Changing a nanobody at the surface of a helix-turn-helix regulator

A phenylalanine in a loop between helices is the most distinctive residue of this site, an aromatic ring set among aliphatic side chains, a histidine and a pair of glutamates. It belongs to a helix-turn-helix transcriptional regulator from Mucilaginibacter, possibly one domain of the full protein. The binder is a nanobody of 122 residues. All structures and binding effects described here are inferred by computation, not observed in experiments.

Target sequence: MANHKKAEFAATDQDLSMVAKALSHPARIAIMRILAQHKHFTCGEIVEILPLAQPTVSHHLKELMDARLITVAIDGKKSLYDVNWPTWNRYTAQFENMLSAINNAEQKVG

Starting nanobody: QVQLVESGGGVVQAGGSLRLSCAASGSNIFVITMAWYRQAPGNVRRLVAAIDLVGGKTNYEDSVRGRFTISRDNAENTVSLQMNSLKPEDTAIYYCNVEVLNFSRGKKEESWGQGTQVTVSS

Residues are numbered sequentially along each chain, not by an antibody scheme. In the starting model, the nanobody's CDR1 lays Phe30 against the target's loop phenylalanine, Phe41, and Ile32 against target Ile49. In CDR2, Leu53 meets target Gln37, while Val54 meets Ala30, Ile34 and Leu50. CDR3 brings Leu101 and Phe103 to the region around target Glu45, and its Lys107 forms a salt bridge with Glu48. Every change is made in the nanobody, and each mutant is compared with the parent, meaning the best design so far.

We begin with F103Y, and predicted affinity for the target worsens. In the parent, this CDR3 phenylalanine rests on target His38, Phe41 and Glu45. Tyrosine keeps the ring and adds a hydroxyl, yet the mutant cannot be placed reliably on the target. The hydroxyl may lack room or a hydrogen-bonding partner.

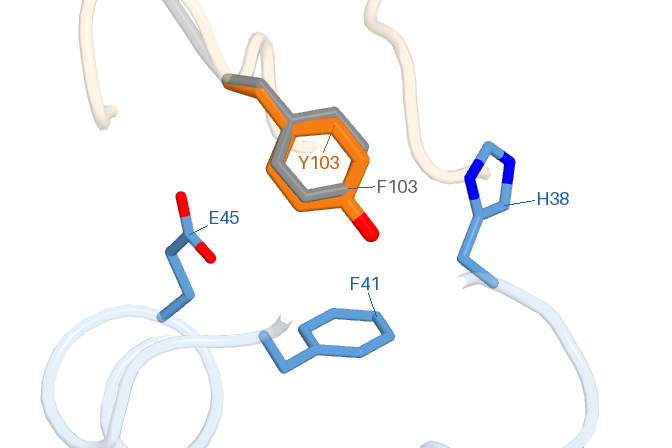
F103Y overlaid on the parent's pose near target His38, Phe41 and Glu45, with the old side chain gray, the new one orange and target residues blue. The close-ups each come from a single predicted structure, whose polar contacts are dashed; a bond that most other predictions lack is treated as absent in the text.

If F30Y is made, binding is predicted to be poorer. Phe30 of CDR1 nestles among target Gln37, His38, Phe41 and Ile49, and no dependable binding geometry emerges with tyrosine. Burying a hydroxyl means stripping away its water, a cost that this partly hydrophobic pocket may not repay.

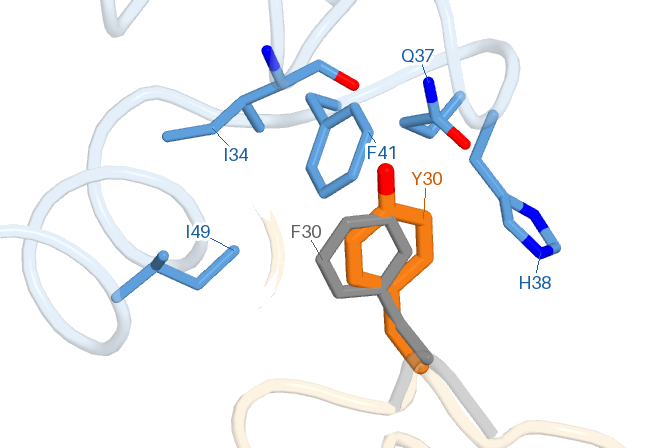
F30Y overlaid on the parent's pose, with target Ile34, Gln37, His38, Phe41 and Ile49.

For the I32D+L53T+G106H mutant, the computed strength of binding shrinks. The parent's Ile32 sits on target Ile49, Leu53 leans on Gln37, and Gly106 of CDR3 only grazes Glu48. The mutant's placement is uncertain. An acid facing a hydrophobic isoleucine is a plausible problem, but the three changes cannot be judged separately.

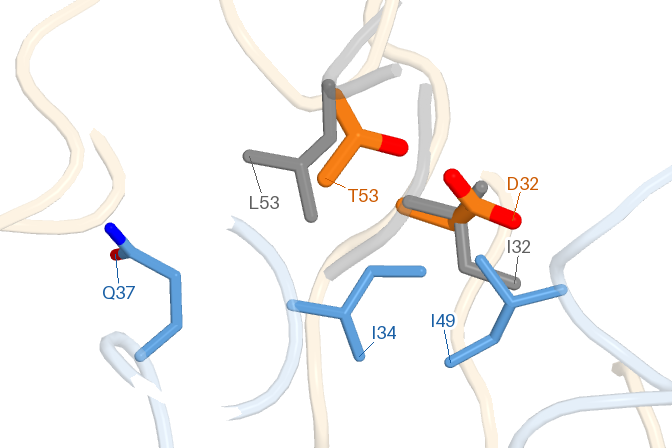
L53T and I32D overlaid on the parent's pose, with target Ile34, Gln37 and Ile49.

Next comes G106L, and modelled affinity falls. Glycine here makes only glancing contact with target Glu48, so there might seem to be space to fill, but the leucine mutant finds no convincing fit. A bulky hydrocarbon may be a poor neighbor for the target's glutamates, or may alter how CDR3 bends.

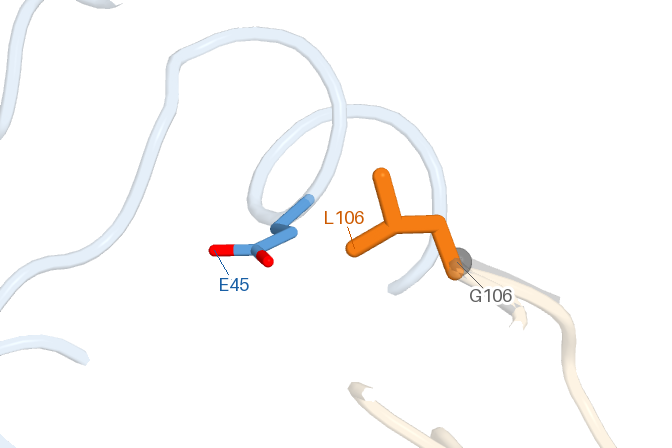
G106L overlaid on the parent's pose beside target Glu45.

With G55E, binding is expected to be weaker. Gly55 in CDR2 just brushes target Arg33, which suggests that an acid could form a salt bridge. Instead, the model no longer settles on a clear arrangement of the two proteins. A nearby opposite charge is not enough to make a change pay off.

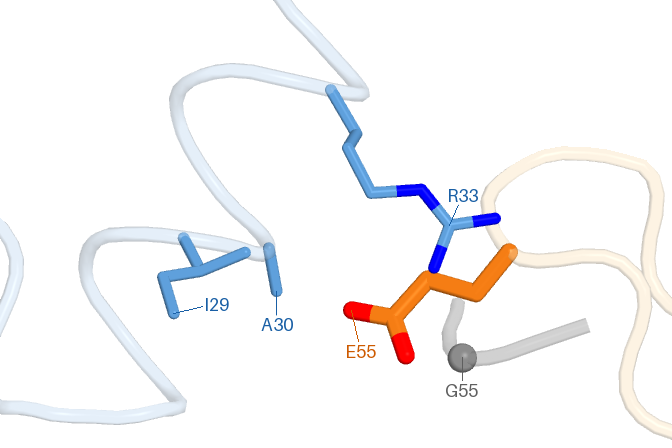
G55E overlaid on the parent's pose, with target Ile29, Ala30 and Arg33.

The L101I mutant is predicted to lose binding strength. Leu101 in CDR3 lies across target Glu45, Glu48 and Ile49, and with isoleucine the complex cannot be modelled with confidence. The two side chains have the same atoms, but isoleucine branches closer to the backbone, so shape appears to matter here as well as hydrophobicity.

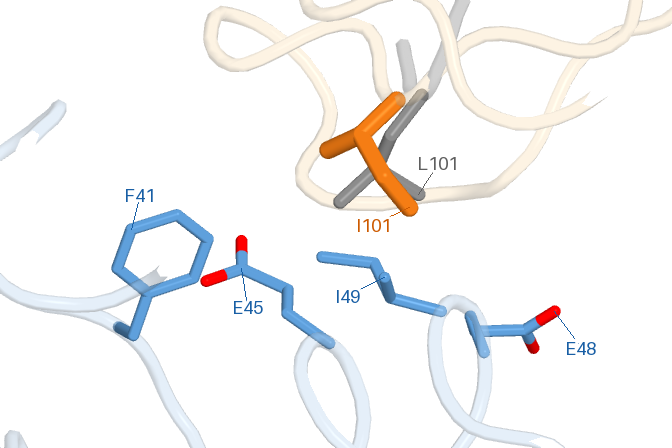
L101I with target Phe41, Glu45, Glu48 and Ile49.

On making L53E+V54Y+L101I, we see computed affinity worsen. The replaced residues serve target Gln37, the patch of Ala30, Ile34 and Leu50, and the stretch from Glu45 to Ile49, respectively. No trustworthy pose results. Because L101I is unfavorable by itself, this mutant says little about the two CDR2 changes.

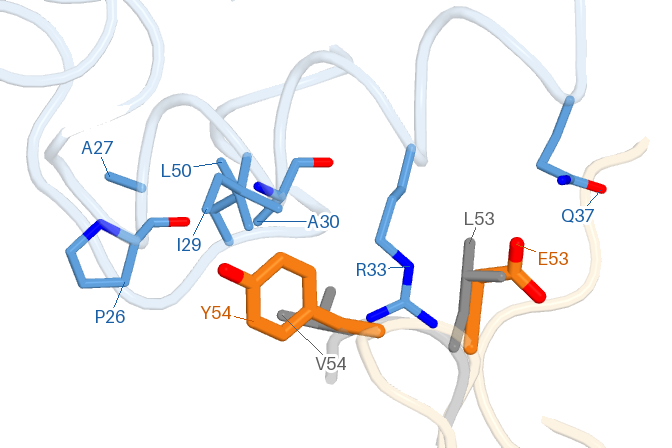
V54Y and L53E overlaid on the parent's pose, with target Pro26, Ala27, Ile29, Ala30, Arg33, Gln37 and Leu50.

If L53G is made alone, the model points to poorer binding. Glycine removes the side chain that leans on target Gln37, and the nanobody's position becomes unclear. It also loosens the backbone, so either lost packing or a floppier CDR2 could be responsible. The starting design is still the parent.

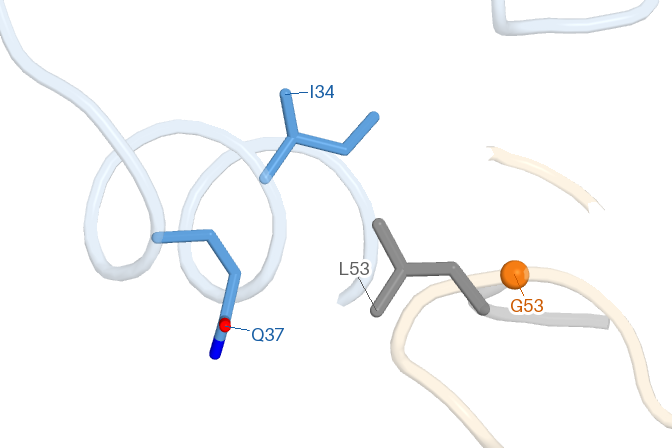
L53G overlaid on the parent's pose, with target Ile34 and Gln37.

For the I29V mutant, the predicted strength of binding grows. The nanobody's Ile29, in CDR1, scarcely reaches target His38, and the shorter valine makes no lasting contact at all. The differences lie elsewhere: Phe30 gains target Ile34 and leaves His38, while Leu53 leaves Gln37. Trimming this side chain may let the neighboring ring seat itself against a more hydrophobic partner. This mutant becomes the parent.

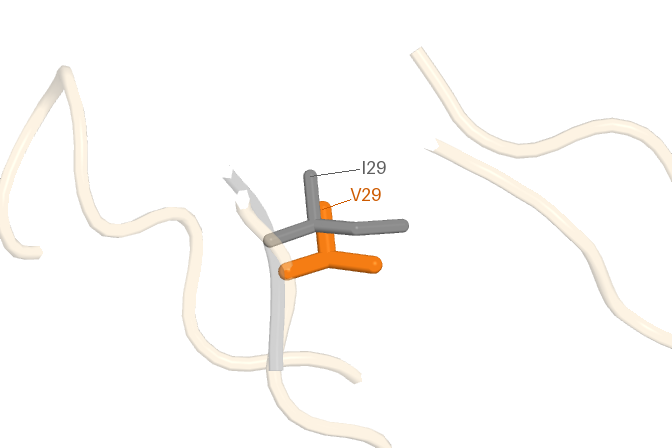
I29V, with no target residue close enough to be drawn.

We then try G55L+G106S+K108R, and modelled affinity improves. In CDR2, Leu55 rests on target Pro51, where glycine only skimmed Arg33. In CDR3, Ser106 replaces a faint touch on target Glu48 with packing and a hydrogen bond to Glu45. Arg108 hydrogen-bonds to the backbone of target Glu48, a residue that lysine simply lay against. Val54 also trades target Ala30 for Ile49.

Each pairing makes chemical sense: leucine suits the nonpolar proline ring, a small hydroxyl suits a carboxylate, and arginine offers several hydrogen-bond donors. Their individual shares of the gain are unknown, and all three pass into the new parent.

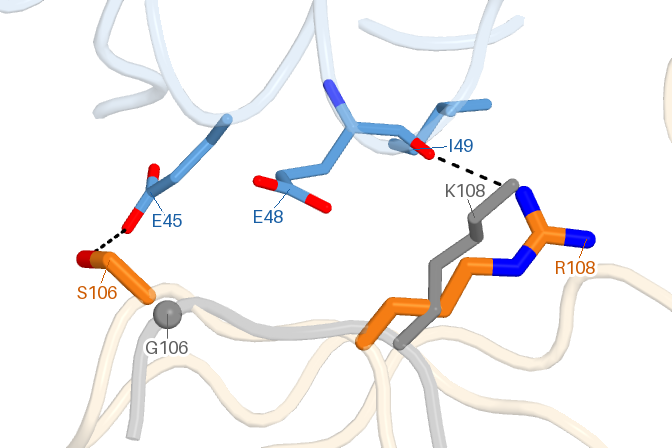
G106S and K108R with target Glu45, Glu48 and Ile49.

With F103L, binding is expected to be poorer. Leucine still meets target His38 and Phe41 but loses the phenylalanine's contact with Glu45. Taken with the tyrosine result, this suggests that the position needs the reach of a flat ring without an added polar tip. Phe103 stays.

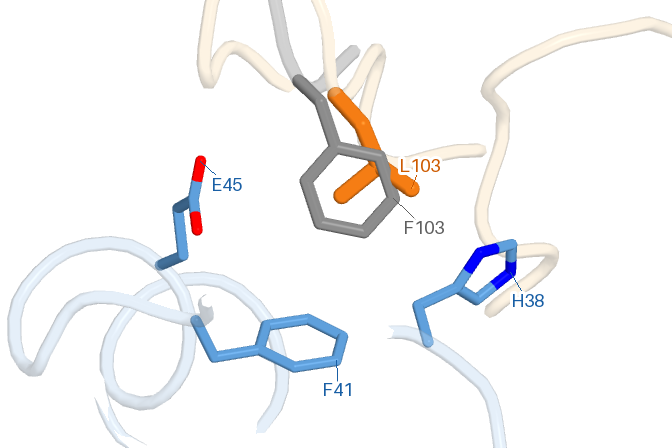
F103L with target His38, Phe41 and Glu45.

For the G56L mutant, computed binding strengthens. Gly56 in CDR2 has no stable contact with the target, whereas leucine lies against Arg33. Although arginine is charged at its end, its stem offers a surface for hydrophobic packing. Over in CDR3, Leu101 now reaches target Phe41 and the backbone of Arg108 gains a hydrogen bond to Glu48, so a subtle reseating may contribute too. G56L is carried into the parent.

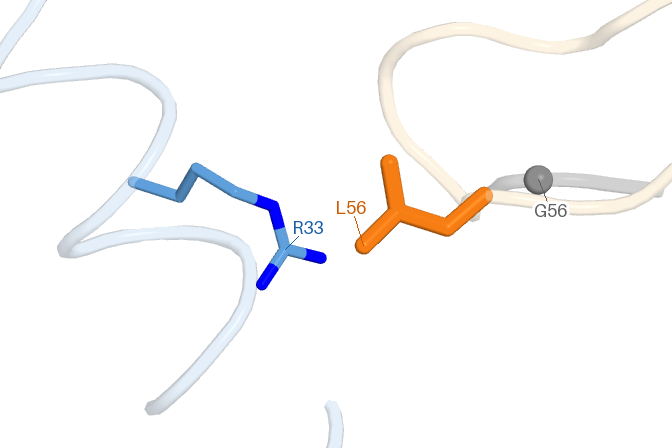
G56L beside target Arg33.

Introducing S106F worsens predicted affinity. The ring spreads over target Gly44, Glu45 and Glu48 but cannot replace serine's hydrogen bond to Glu45. Phe30 regains target His38, while Leu101 loses Phe41 and the backbone of Arg108 loses its bond to Glu48. As with leucine earlier, a large hydrophobic residue seems ill suited to this acidic spot, even when it touches more of the target.

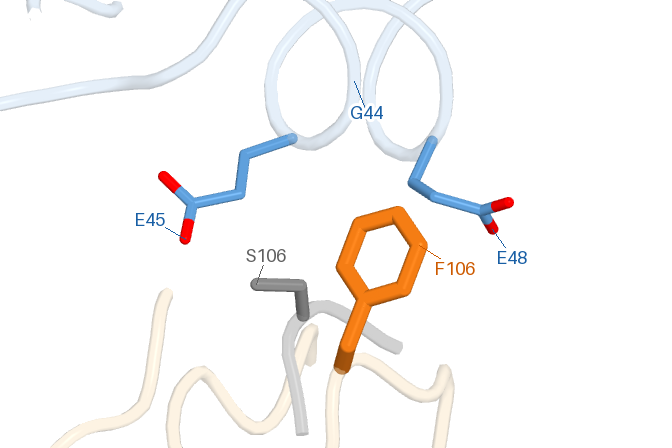
S106F with target Gly44, Glu45 and Glu48.

If L55I+L56Q+L101R is made, binding is predicted to be far poorer. The parent's three leucines cover target Pro51, Arg33 and the patch of Phe41, Glu45, Glu48 and Ile49, respectively, and the mutant has no well-defined pose. Arginine at 101 might seem a match for the glutamates, but it would also bring charge against Phe41 and Ile49. That is one possible cause among three simultaneous changes.

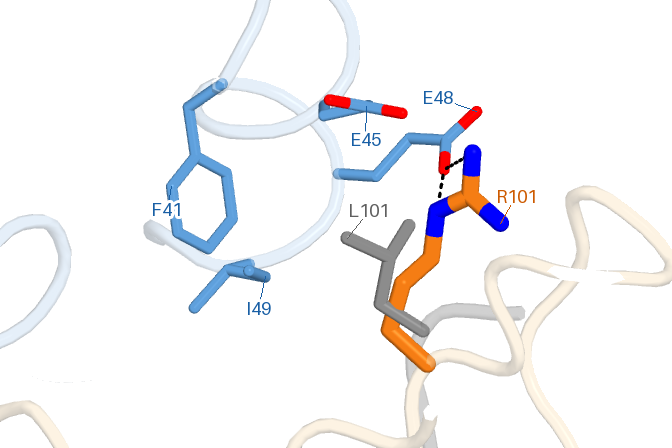
L101R with target Phe41, Glu45, Glu48 and Ile49.

For the R108S mutant, modelled binding strength drops sharply. Arg108 holds target Glu48 through hydrogen bonds involving the backbones of both, and with serine the docking becomes unreliable. Serine is probably too short to reach the target's backbone, and it removes a positive charge beside an acidic surface. The result supports arginine over serine, though it does not isolate the earlier step from lysine.

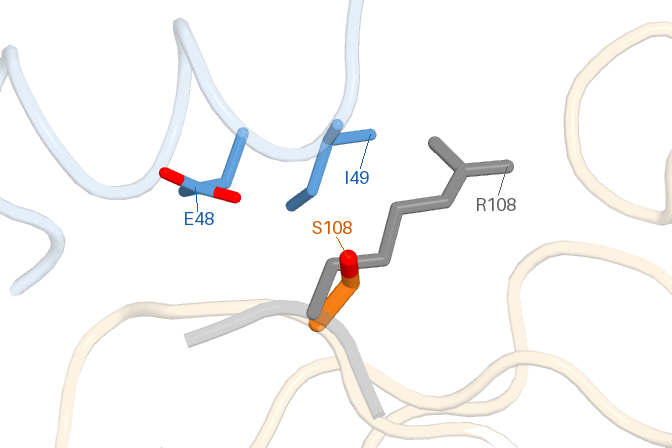
R108S overlaid on the parent's pose, with target Glu48 and Ile49.

We try L56F, and predicted affinity is roughly maintained. Phenylalanine lies against target Arg33 as leucine does, with no new partner. Either nonpolar side chain appears able to cover the arginine, and with no clear advantage for the ring, the parent keeps leucine.

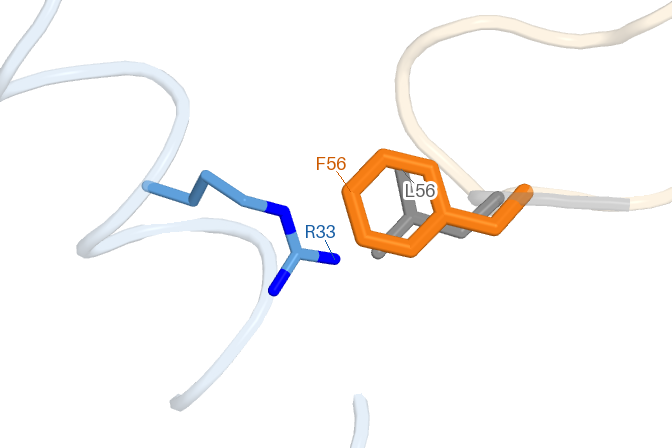
L56F beside target Arg33.

With I32L+L56G+F103I, binding is expected to be much weaker. Leu32 keeps the contact with target Ile49, but Gly56 gives up Arg33, and Ile103 holds His38 and Phe41 while missing Glu45. Val54 also loses target Ile34, Leu101 loses Phe41, and the backbone of Arg108 releases Glu48. A new hydrogen bond from the backbone of Val29 to target His38 and a salt bridge from Arg108 to Glu48 do not compensate. The loss fits the single-change results at 56 and 103, while the effect of I32L remains unknown.

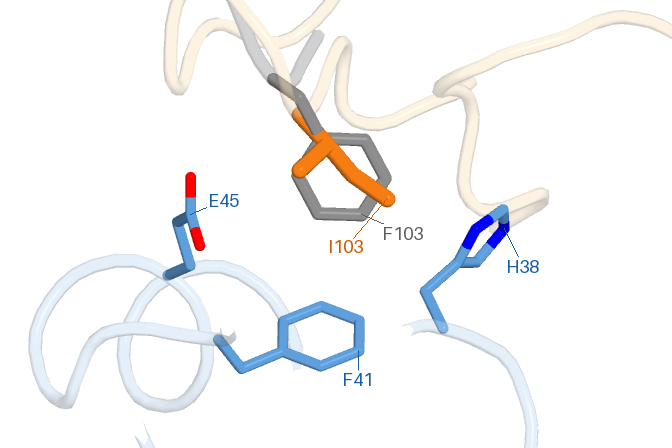
F103I with target His38, Phe41 and Glu45.

For the L56K mutant, the computed strength of binding shrinks greatly. Leucine's packing on target Arg33 gives way to a complex with no credible pose. Lysine would place a positive charge beside the arginine, and repulsion is a likely reason that it fares so differently from leucine and phenylalanine.

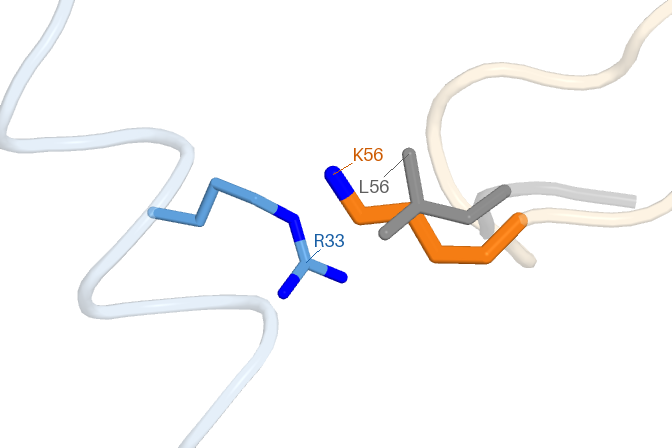
L56K overlaid on the parent's pose beside target Arg33.

The best design overall carries I29V+G55L+G56L+G106S+K108R. It is predicted to bind far better than the starting nanobody, although confidence in its modelled interface is only moderate.

Final nanobody: QVQLVESGGGVVQAGGSLRLSCAASGSNVFVITMAWYRQAPGNVRRLVAAIDLVLLKTNYEDSVRGRFTISRDNAENTVSLQMNSLKPEDTAIYYCNVEVLNFSRSKREESWGQGTQVTVSS

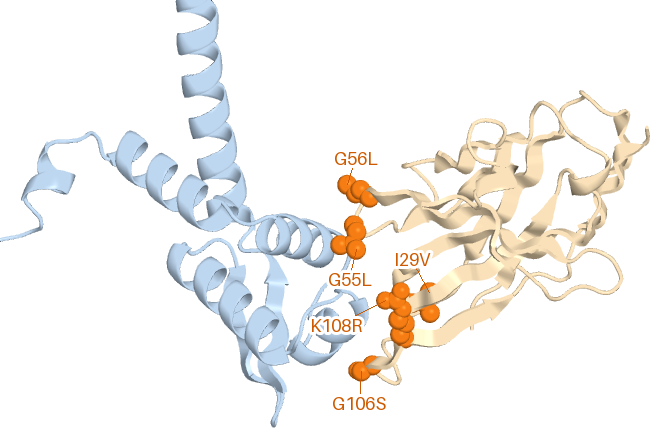
The whole final complex, with the target pale blue, the nanobody pale orange and the side chains that differ from the start shown as orange spheres.

For this target, the predictions favor a closely fitted hydrophobic center around its Ile34, Phe41 and Ile49. The nanobody supplies this with phenylalanines at 30 and 103 and leucine at 101, supported by Ile32 and by Val54, whose backbone also hydrogen-bonds to target Arg33 in the final model. Beside the center, valine is preferred to isoleucine at nanobody position 29. In CDR2, the models favor leucine or phenylalanine at 56 to cover target Arg33, and the best design has leucine at 55 against Pro51. At the acidic edge, they favor hydrogen bonding, with a small serine at 106 for target Glu45 and a long arginine at 108 for Glu48.

The predictions argue against tyrosine at nanobody positions 30 or 103, an aliphatic replacement at 103, isoleucine at 101 and glycine at 53. They also disfavor bulky hydrophobic residues at 106, serine at 108, glutamate at 55 and, most strongly among the CDR2 single changes, lysine at 56 beside the target's Arg33.